Mutational analysis of a minibinder against a DUF6950 family protein

The target was a DUF6950 family protein from Alphaproteobacteria.

Target sequence: MLSYGERVAIAQAAVNKYSGRPFEWGRADCVRLAAFVLREAGRPVSLTKAGAYSTATGALRALKRAGFSTLPEAVSAHGLVEIAPAAAWPGDLMLLPQEGEGTWGGALVVRLTNGRALGFIDGVGAILQPSALVTAWRLG

Starting binder sequence: MNKVYREFNRKMNKFFEKDFEKQDKADELLDKYVESPNISDEEIEEIFKKVMKEVEGDDGFEKMLAQ

Predicted complex (target, then binder):
């Protein structure tokens, strides 16, 4: 069980690593952001275990090789409990709606304080105020 | 959730906090070496020793602990 202070520290560590950082498939993307947060919480990670990727197509192939059709499936497979987005605490993972025609199911972001989230926007890690959220997961 | 994994991961991230390239390399190696969520504490320590050796050198794990 993570304390509130521990959750805030994890969220801040994610901000420190990814805010302002250019997006790079397989190195600095929403999957790597989520994996970082899971590791900070003491959860061994398999989200990226399907191998290296450097393109959107490669990322999708890696997800399918790992046995998942969508990112939400992969997150839930790590044993995190799905929750309503309004119930999210700092550090919890949340899913933004899919933009465009992809099969990903959306983009993963990290809940911060005051309804804010850390995610990749316009090719860079940034803090945002989400207007819509599909679902969320309790970090721990 | 594994307390030993969490402790070593947090120390590693602090050690590399100003060097994204080393932190990314360390994360890639962790993904490579952690084969199951049900690893033992001894396995976890050996994995972090191996990761720190590959990224920082022969005394990397000791330097991480001593920071």

All structures and effects reported here came from a model's predictions of the interface, and none was measured.

1. The first variant introduced Asn13Asp into the starting binder, which served as the reference, the best design so far. Asn13, in helix 1, lay against target Phe36 and hydrogen-bonded to target Glu40. Predicted binding was reduced, and the mutation was dropped. The aspartate placed a negative charge beside Glu40, probably turning a favorable pairing into a repulsive one.

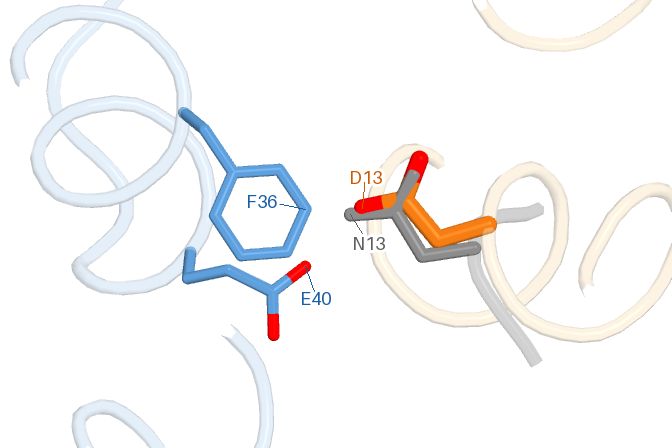
Asn13Asp near target Phe36 and Glu40, with the old side chain in gray, the new one in orange and target residues in blue. The close-ups each come from a single predicted structure, whose polar contacts are dashed; a bond that most other predictions lack is treated as absent in the text.

2. Arg10Lys+Gln23Asp+Asp27Trp altered both helices. Arg10 only grazed the target, Gln23 rested on target Lys17, and Asp27 formed salt bridges with target Lys17 and Arg39. By the model, this variant was less likely to bind, and it was set aside. Asp23 paired with Lys17 and Trp27 lay across target Arg32, Ala35, Phe36 and Arg39, but binder Phe20 and Asp24 lost hold of Lys17. The added packing may not have repaid the lost salt bridges, although no mutation was tested alone.

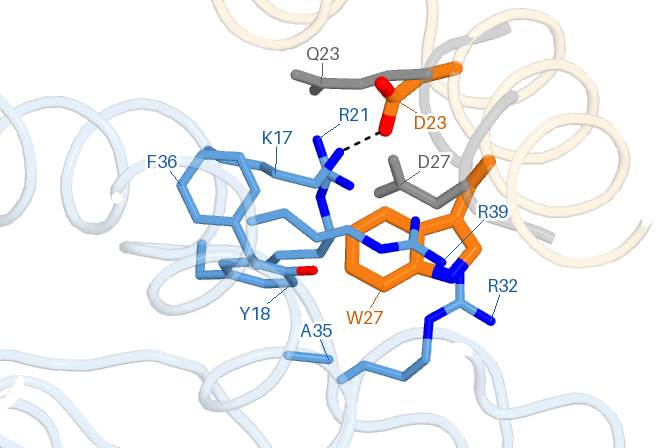
Asp27Trp and Gln23Asp with target residues including Lys17, Arg32, Phe36 and Arg39.

3. Asn9Tyr replaced a helix 1 residue that touched target Arg39 and hydrogen-bonded to its backbone. The result was a predicted gain, and this variant became the reference. Tyr9 reached across target Phe36, Arg39 and Glu40, where its broad ring probably covered nonpolar surface that asparagine had left exposed. Nearby contacts also shifted: binder Asp27 released Arg39, while Asp31 and Val34 gained backbone hydrogen bonds to the target loop at Thr48 and Ser46, respectively.

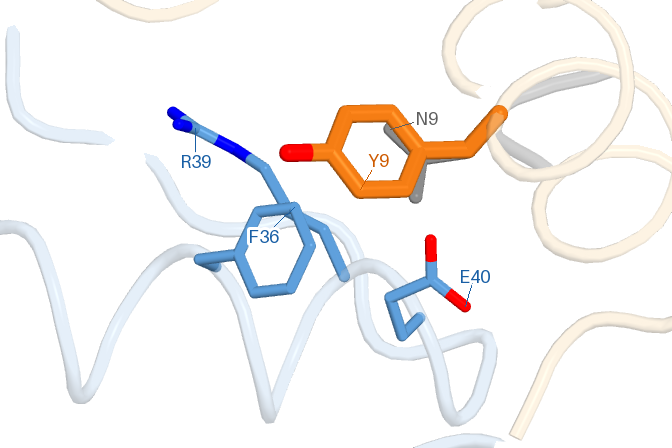
Asn9Tyr with target Phe36, Arg39 and Glu40.

4. The next variant was Arg6Thr+Asp27Phe+Glu35His. Arg6, in helix 1, lay against target Leu2, Ala41 and Gly42, paired with Glu6 and hydrogen-bonded to the Glu40 backbone. Binder Asp27 paired with target Lys17, and the loop residue Glu35 made a backbone hydrogen bond to target Ser46. A large predicted loss followed, so the reference stood. The model could not place the binder with confidence; removing two salt bridges at once may have contributed.

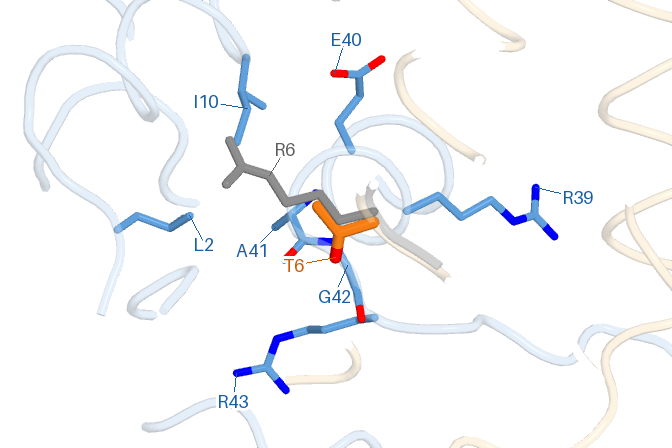
Arg6Thr, laid onto the earlier design's pose, with target residues including Leu2, Glu40, Ala41 and Gly42.

5. Asn2Glu changed a residue in the binder's N-terminal loop whose backbone hydrogen-bonded to that of target Gly42. The variant was expected to be a much weaker binder and was discarded. Glu2 kept the bond and even added contact with target Pro44, so the contacts did not explain the loss.

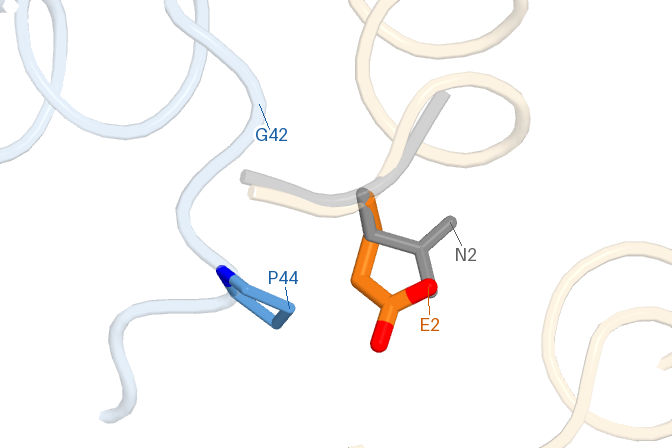
Asn2Glu with target Gly42 and Pro44.

6. Arg6Met removed the charge that paired with target Glu6, at a position also touching target Leu2, Glu40, Ala41 and Gly42. Predicted binding was essentially unchanged, and the reference was retained. Met6 touched only Ala41 and Gly42, but binder Arg10, one helical turn away, took over both the Glu6 salt bridge and the hydrogen bond to the Glu40 backbone. This handover may have offset part of what was removed.

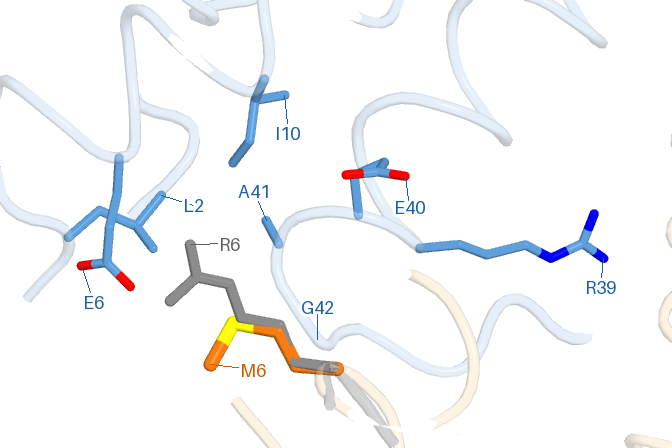
Arg6Met with target residues including Glu6, Glu40, Ala41 and Gly42.

7. Tyr9Lys exchanged the ring lying over target Phe36, Arg39 and Glu40 for a flexible, positive side chain. It was predicted to destabilize the complex severely, and Tyr9 stayed. No reliable binding arrangement emerged. Lysine probably could not replace the ring's flat packing surface, and its charge may have been unwelcome beside Arg39.

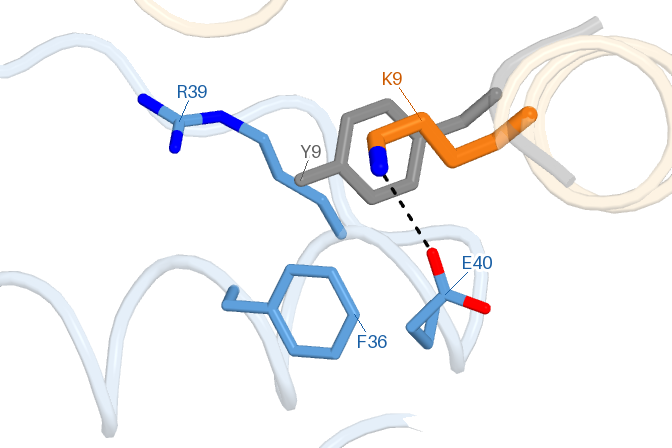
Tyr9Lys with target Phe36, Arg39 and Glu40.

8. Asn13Ser shortened the side chain that hydrogen-bonded to target Glu40. By the model, the variant was about as likely to bind as the reference, which was kept. Ser13 preserved the hydrogen bond. Together with the aspartate result, this suggested that the position needed a neutral donor more than a particular length.

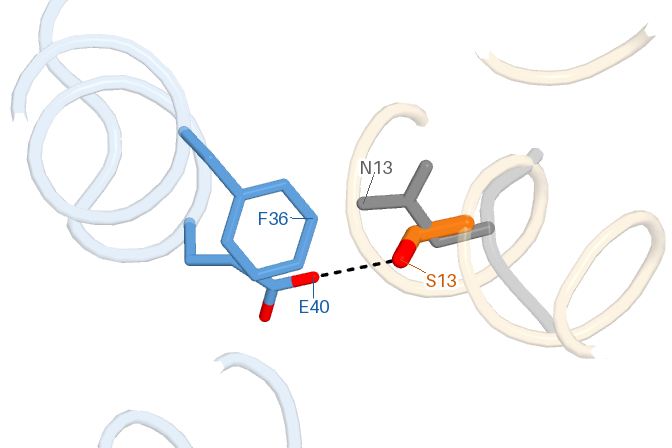
Asn13Ser with target Phe36 and Glu40.

9. Arg6Leu put a branched hydrophobic residue in place of the arginine that paired with target Glu6 and reached Leu2 and the Glu40 to Gly42 stretch. Predicted binding was sharply reduced, and the mutation was rejected. Like methionine, Leu6 touched target Ala41 and Gly42 while binder Arg10 took over the polar contacts. The contacts therefore did not account for the difference, though the less flexible leucine may have fitted this surface poorly.

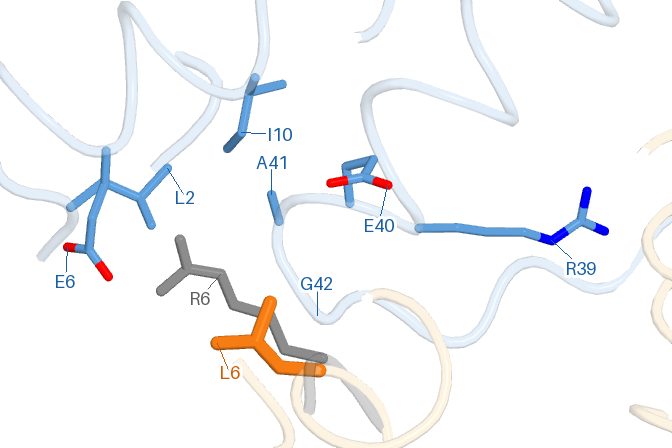
Arg6Leu with target residues including Glu6, Glu40, Ala41 and Gly42.

10. Leu30Asp affected a helix 2 residue that rested against target Arg39. The model rated the variant far less likely to bind, leaving the reference in place. Although aspartate could in principle pair with arginine, no convincing complex was obtained. Leucine may have been needed to pack against the arginine's aliphatic stem or to support the binder's own helices.

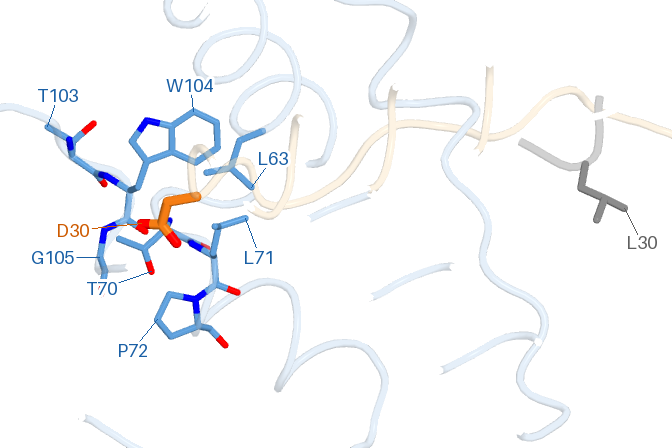
Leu30Asp, laid onto the earlier design's pose, with target residues including Leu63, Leu71, Pro72 and Trp104.

11. In Asn2Asp+Gln23Met+Asp27Gly, the replaced residues were the backbone partner of target Gly42 and two helix 2 residues contacting target Lys17. The combination gave a large predicted loss and was not kept. The binder's position became uncertain. Glycine removed a salt bridge and could have loosened the helix, but its effect could not be separated from the other two.

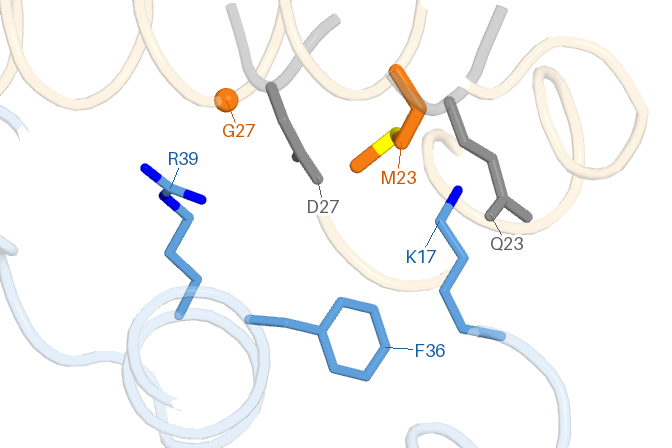
Asp27Gly and Gln23Met with target Lys17, Phe36 and Arg39.

12. Tyr9Gln substituted a neutral amide for the ring spanning target Phe36, Arg39 and Glu40. The model expected a far weaker binder, and tyrosine was retained. Gln9 touched only Arg39, which supported the inference that covering all three residues was part of tyrosine's advantage.

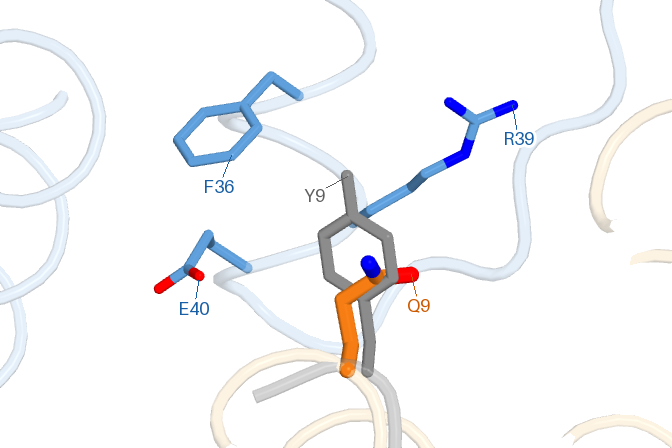
Tyr9Gln with target Phe36, Arg39 and Glu40.

13. Asn2Gln+Arg6Thr+Asp31Val changed both ends of the interface. Asn2 bonded to target Gly42 and Arg6 paired with target Glu6. Asp31, in helix 2, formed salt bridges with target Arg32 and Arg39, touched Leu47 and made a backbone hydrogen bond to Thr48. Predicted binding fell steeply, and none of the mutations was carried forward. The model found no dependable placement. Neither threonine nor valine could form the former salt bridges, a plausible but unisolated cause.

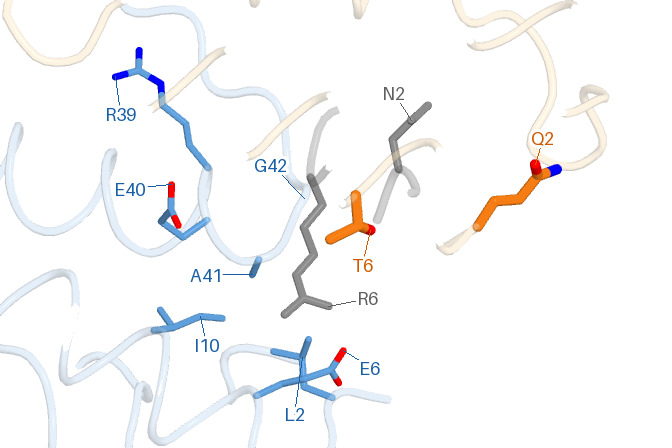
Arg6Thr and Asn2Gln with target residues including Leu2, Glu6, Glu40 and Gly42.

14. Tyr9Phe+Lys32Tyr+Val34Ile altered the ring over target Phe36, Arg39 and Glu40, a lysine that merely brushed target Thr48, and a loop valine. Val34 lay against target Pro44 and Ser46 and made backbone hydrogen bonds to Ser46 and Thr48. The variant was predicted to destabilize the complex strongly and was dropped. Phe9 kept all three neighbors and Tyr32 remained peripheral, while Ile34 lost the Ser46 packing and the Thr48 bond. Either that change or the missing Tyr9 hydroxyl could have mattered.

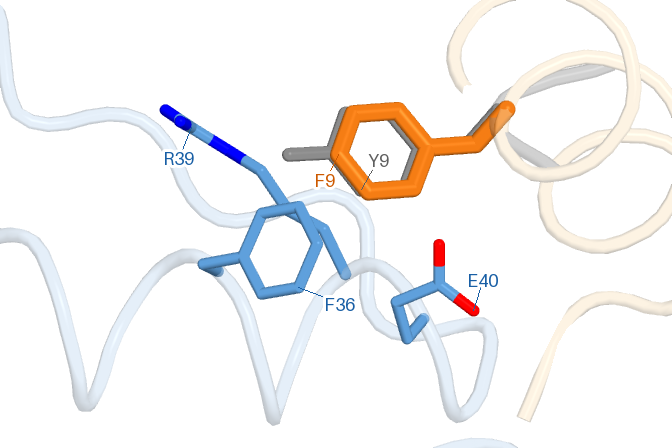
Tyr9Phe with target Phe36, Arg39 and Glu40.

15. Arg6Gln+Asp27Lys+Glu28Arg replaced the binder's salt-bridge partners for target Glu6 and Lys17, along with a glutamate that had no consistent target contact. This variant was much less likely to bind, by the model, and the reference remained. Its docking was unresolved. Two charge reversals on helix 2 may have caused repulsion from a target surface rich in lysine and arginine.

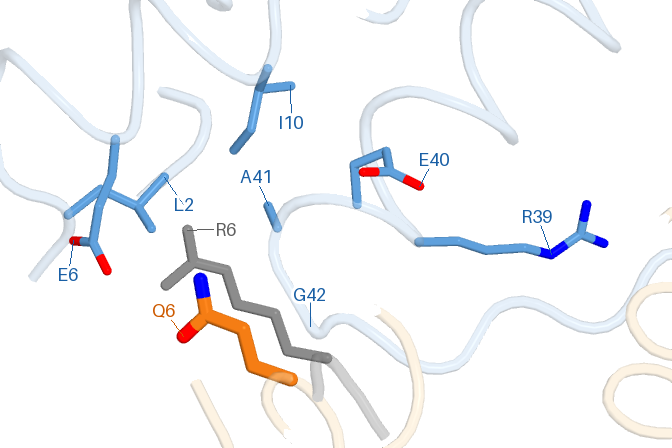
Arg6Gln with target residues including Leu2, Glu6, Glu40 and Gly42.

16. Asn2Val+Arg6Lys+Arg10Gln changed the residues that bonded to the target's Gly42 backbone and paired with its Glu6 and Glu40, respectively. Predicted binding held roughly level, so the reference was not replaced. Val2 kept the backbone bond and touched target Pro44, Lys6 maintained the Glu6 salt bridge, and Gln10 hydrogen-bonded to the Glu40 backbone. The main interactions apparently survived with different side chains.

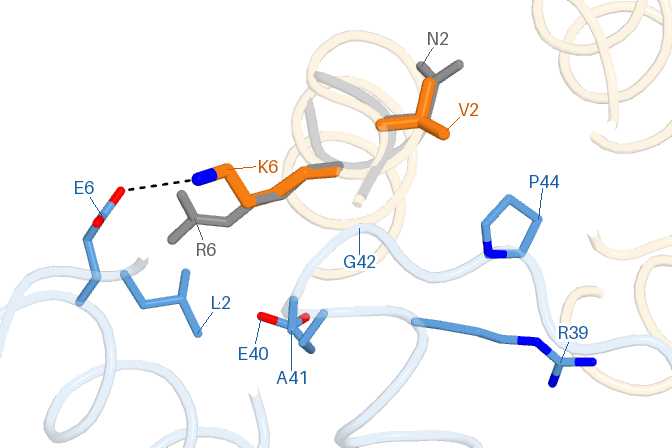
Arg6Lys and Asn2Val with target residues including Glu6, Gly42 and Pro44.

17. Arg6Met+Tyr9Asp+Phe20Tyr combined mutations at the partner of target Glu6, the ring over target Phe36, Arg39 and Glu40, and a helix 2 residue resting on target Lys17. The predicted loss was large, and the variant was rejected. No trustworthy complex was modelled. Because Arg6Met alone had been tolerated, suspicion fell mainly on Asp9, which removed the ring and brought negative charge near Glu40, although Tyr20 could not be excluded.

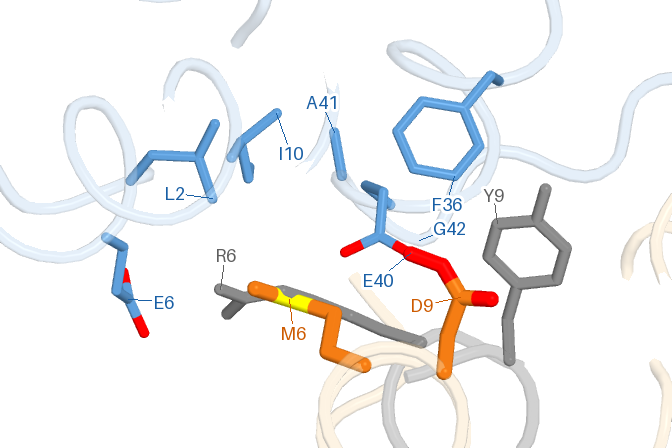
Arg6Met and Tyr9Asp with target residues including Glu6, Phe36 and Glu40.

18. Gln23Ser shortened a helix 2 side chain that lay against target Lys17. Predicted binding was improved, and the variant, carrying Tyr9 and Ser23, became the reference. Ser23 hydrogen-bonded to Lys17. Its small hydroxyl probably gave the lysine a polar partner without crowding the neighboring binder aspartates.

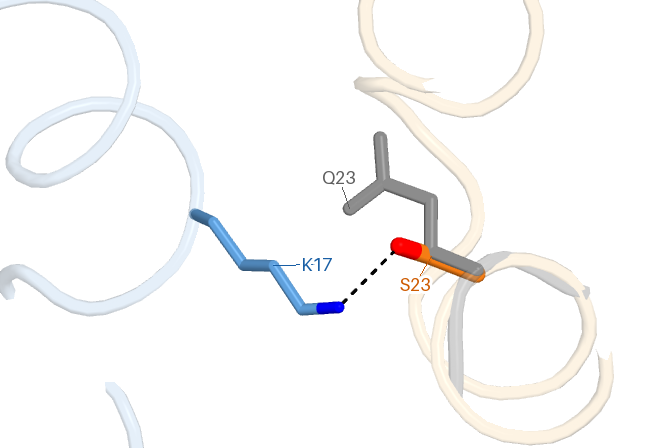
Gln23Ser with target Lys17.

19. Met1Leu+Phe20Ile+Ile39Pro changed three nonpolar residues. Met1 touched target Leu2, Ala41, Arg43 and Gly140, Phe20 now rested on target Arg21, and the loop residue Ile39 lay against target Pro44. The combination was predicted to stabilize the complex and became the reference. Leu1 kept all of methionine's neighbors except Ala41, Ile20 touched both Lys17 and Arg21, and Pro39 stayed against Pro44. Better packing on the two basic side chains or a stiffer loop could have helped, but no single mutation could be credited.

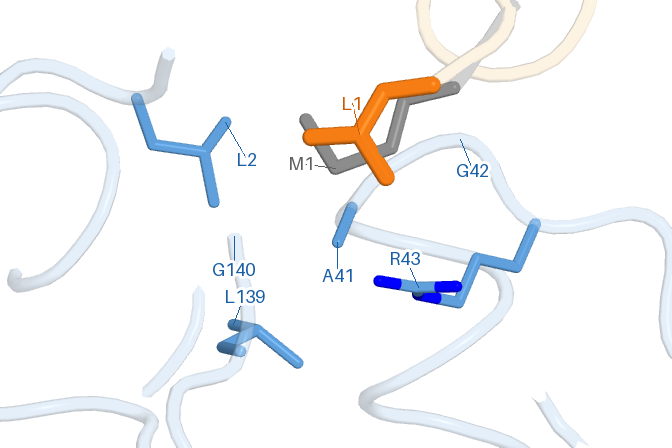
Met1Leu with target residues including Leu2, Ala41, Arg43 and Gly140.

The best design overall carried Met1Leu+Asn9Tyr+Phe20Ile+Gln23Ser+Ile39Pro. Its interface was modelled with confidence, and it was expected to be a far stronger binder than the starting design.

Final binder sequence: LNKVYREFYRKMNKFFEKDIEKSDKADELLDKYVESPNPSDEEIEEIFKKVMKEVEGDDGFEKMLAQ

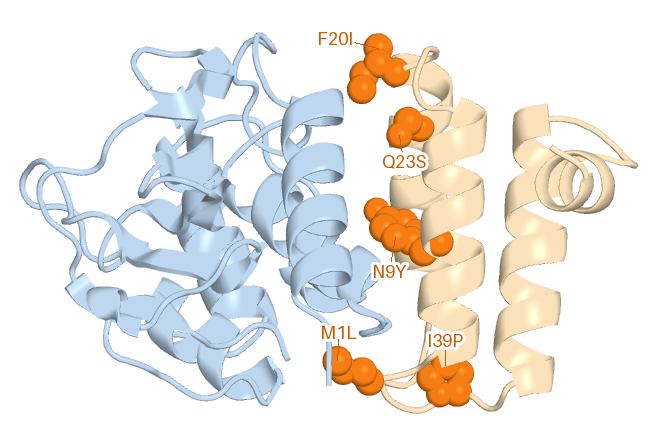
The final complex, with the target in pale blue, the binder in pale orange and side chains differing from the start as orange spheres.

Overall, the predictions favored a binder that covered target Phe36, Arg39 and Glu40 with tyrosine at position 9, supported by leucine at 30 and a neutral hydrogen-bond donor, asparagine or serine, at 13. Near target Glu6, Ala41 and Gly42, position 6 suited a long, unbranched side chain: arginine, methionine or, in one combination, lysine. Along the target's basic Lys17, Arg21 and Arg39, the preferred design offered serine at 23, aspartates at 24, 27 and 31, and a nonpolar residue at 20, though of these only the serine was tested alone. The target's Gly42 to Thr48 loop was held by backbone hydrogen bonds from binder positions 2, 31 and 34, and by packing from Leu1, Tyr5, Val34 and Pro39.

The predictions argued against glutamate at binder position 2, leucine at 6, lysine or glutamine at 9, and aspartate at 13 or 30. Every combination that removed Asp27 or Asp31 also reduced predicted binding, so the safer course by the model was to keep helix 2 acidic where it faced the target's lysine and arginines.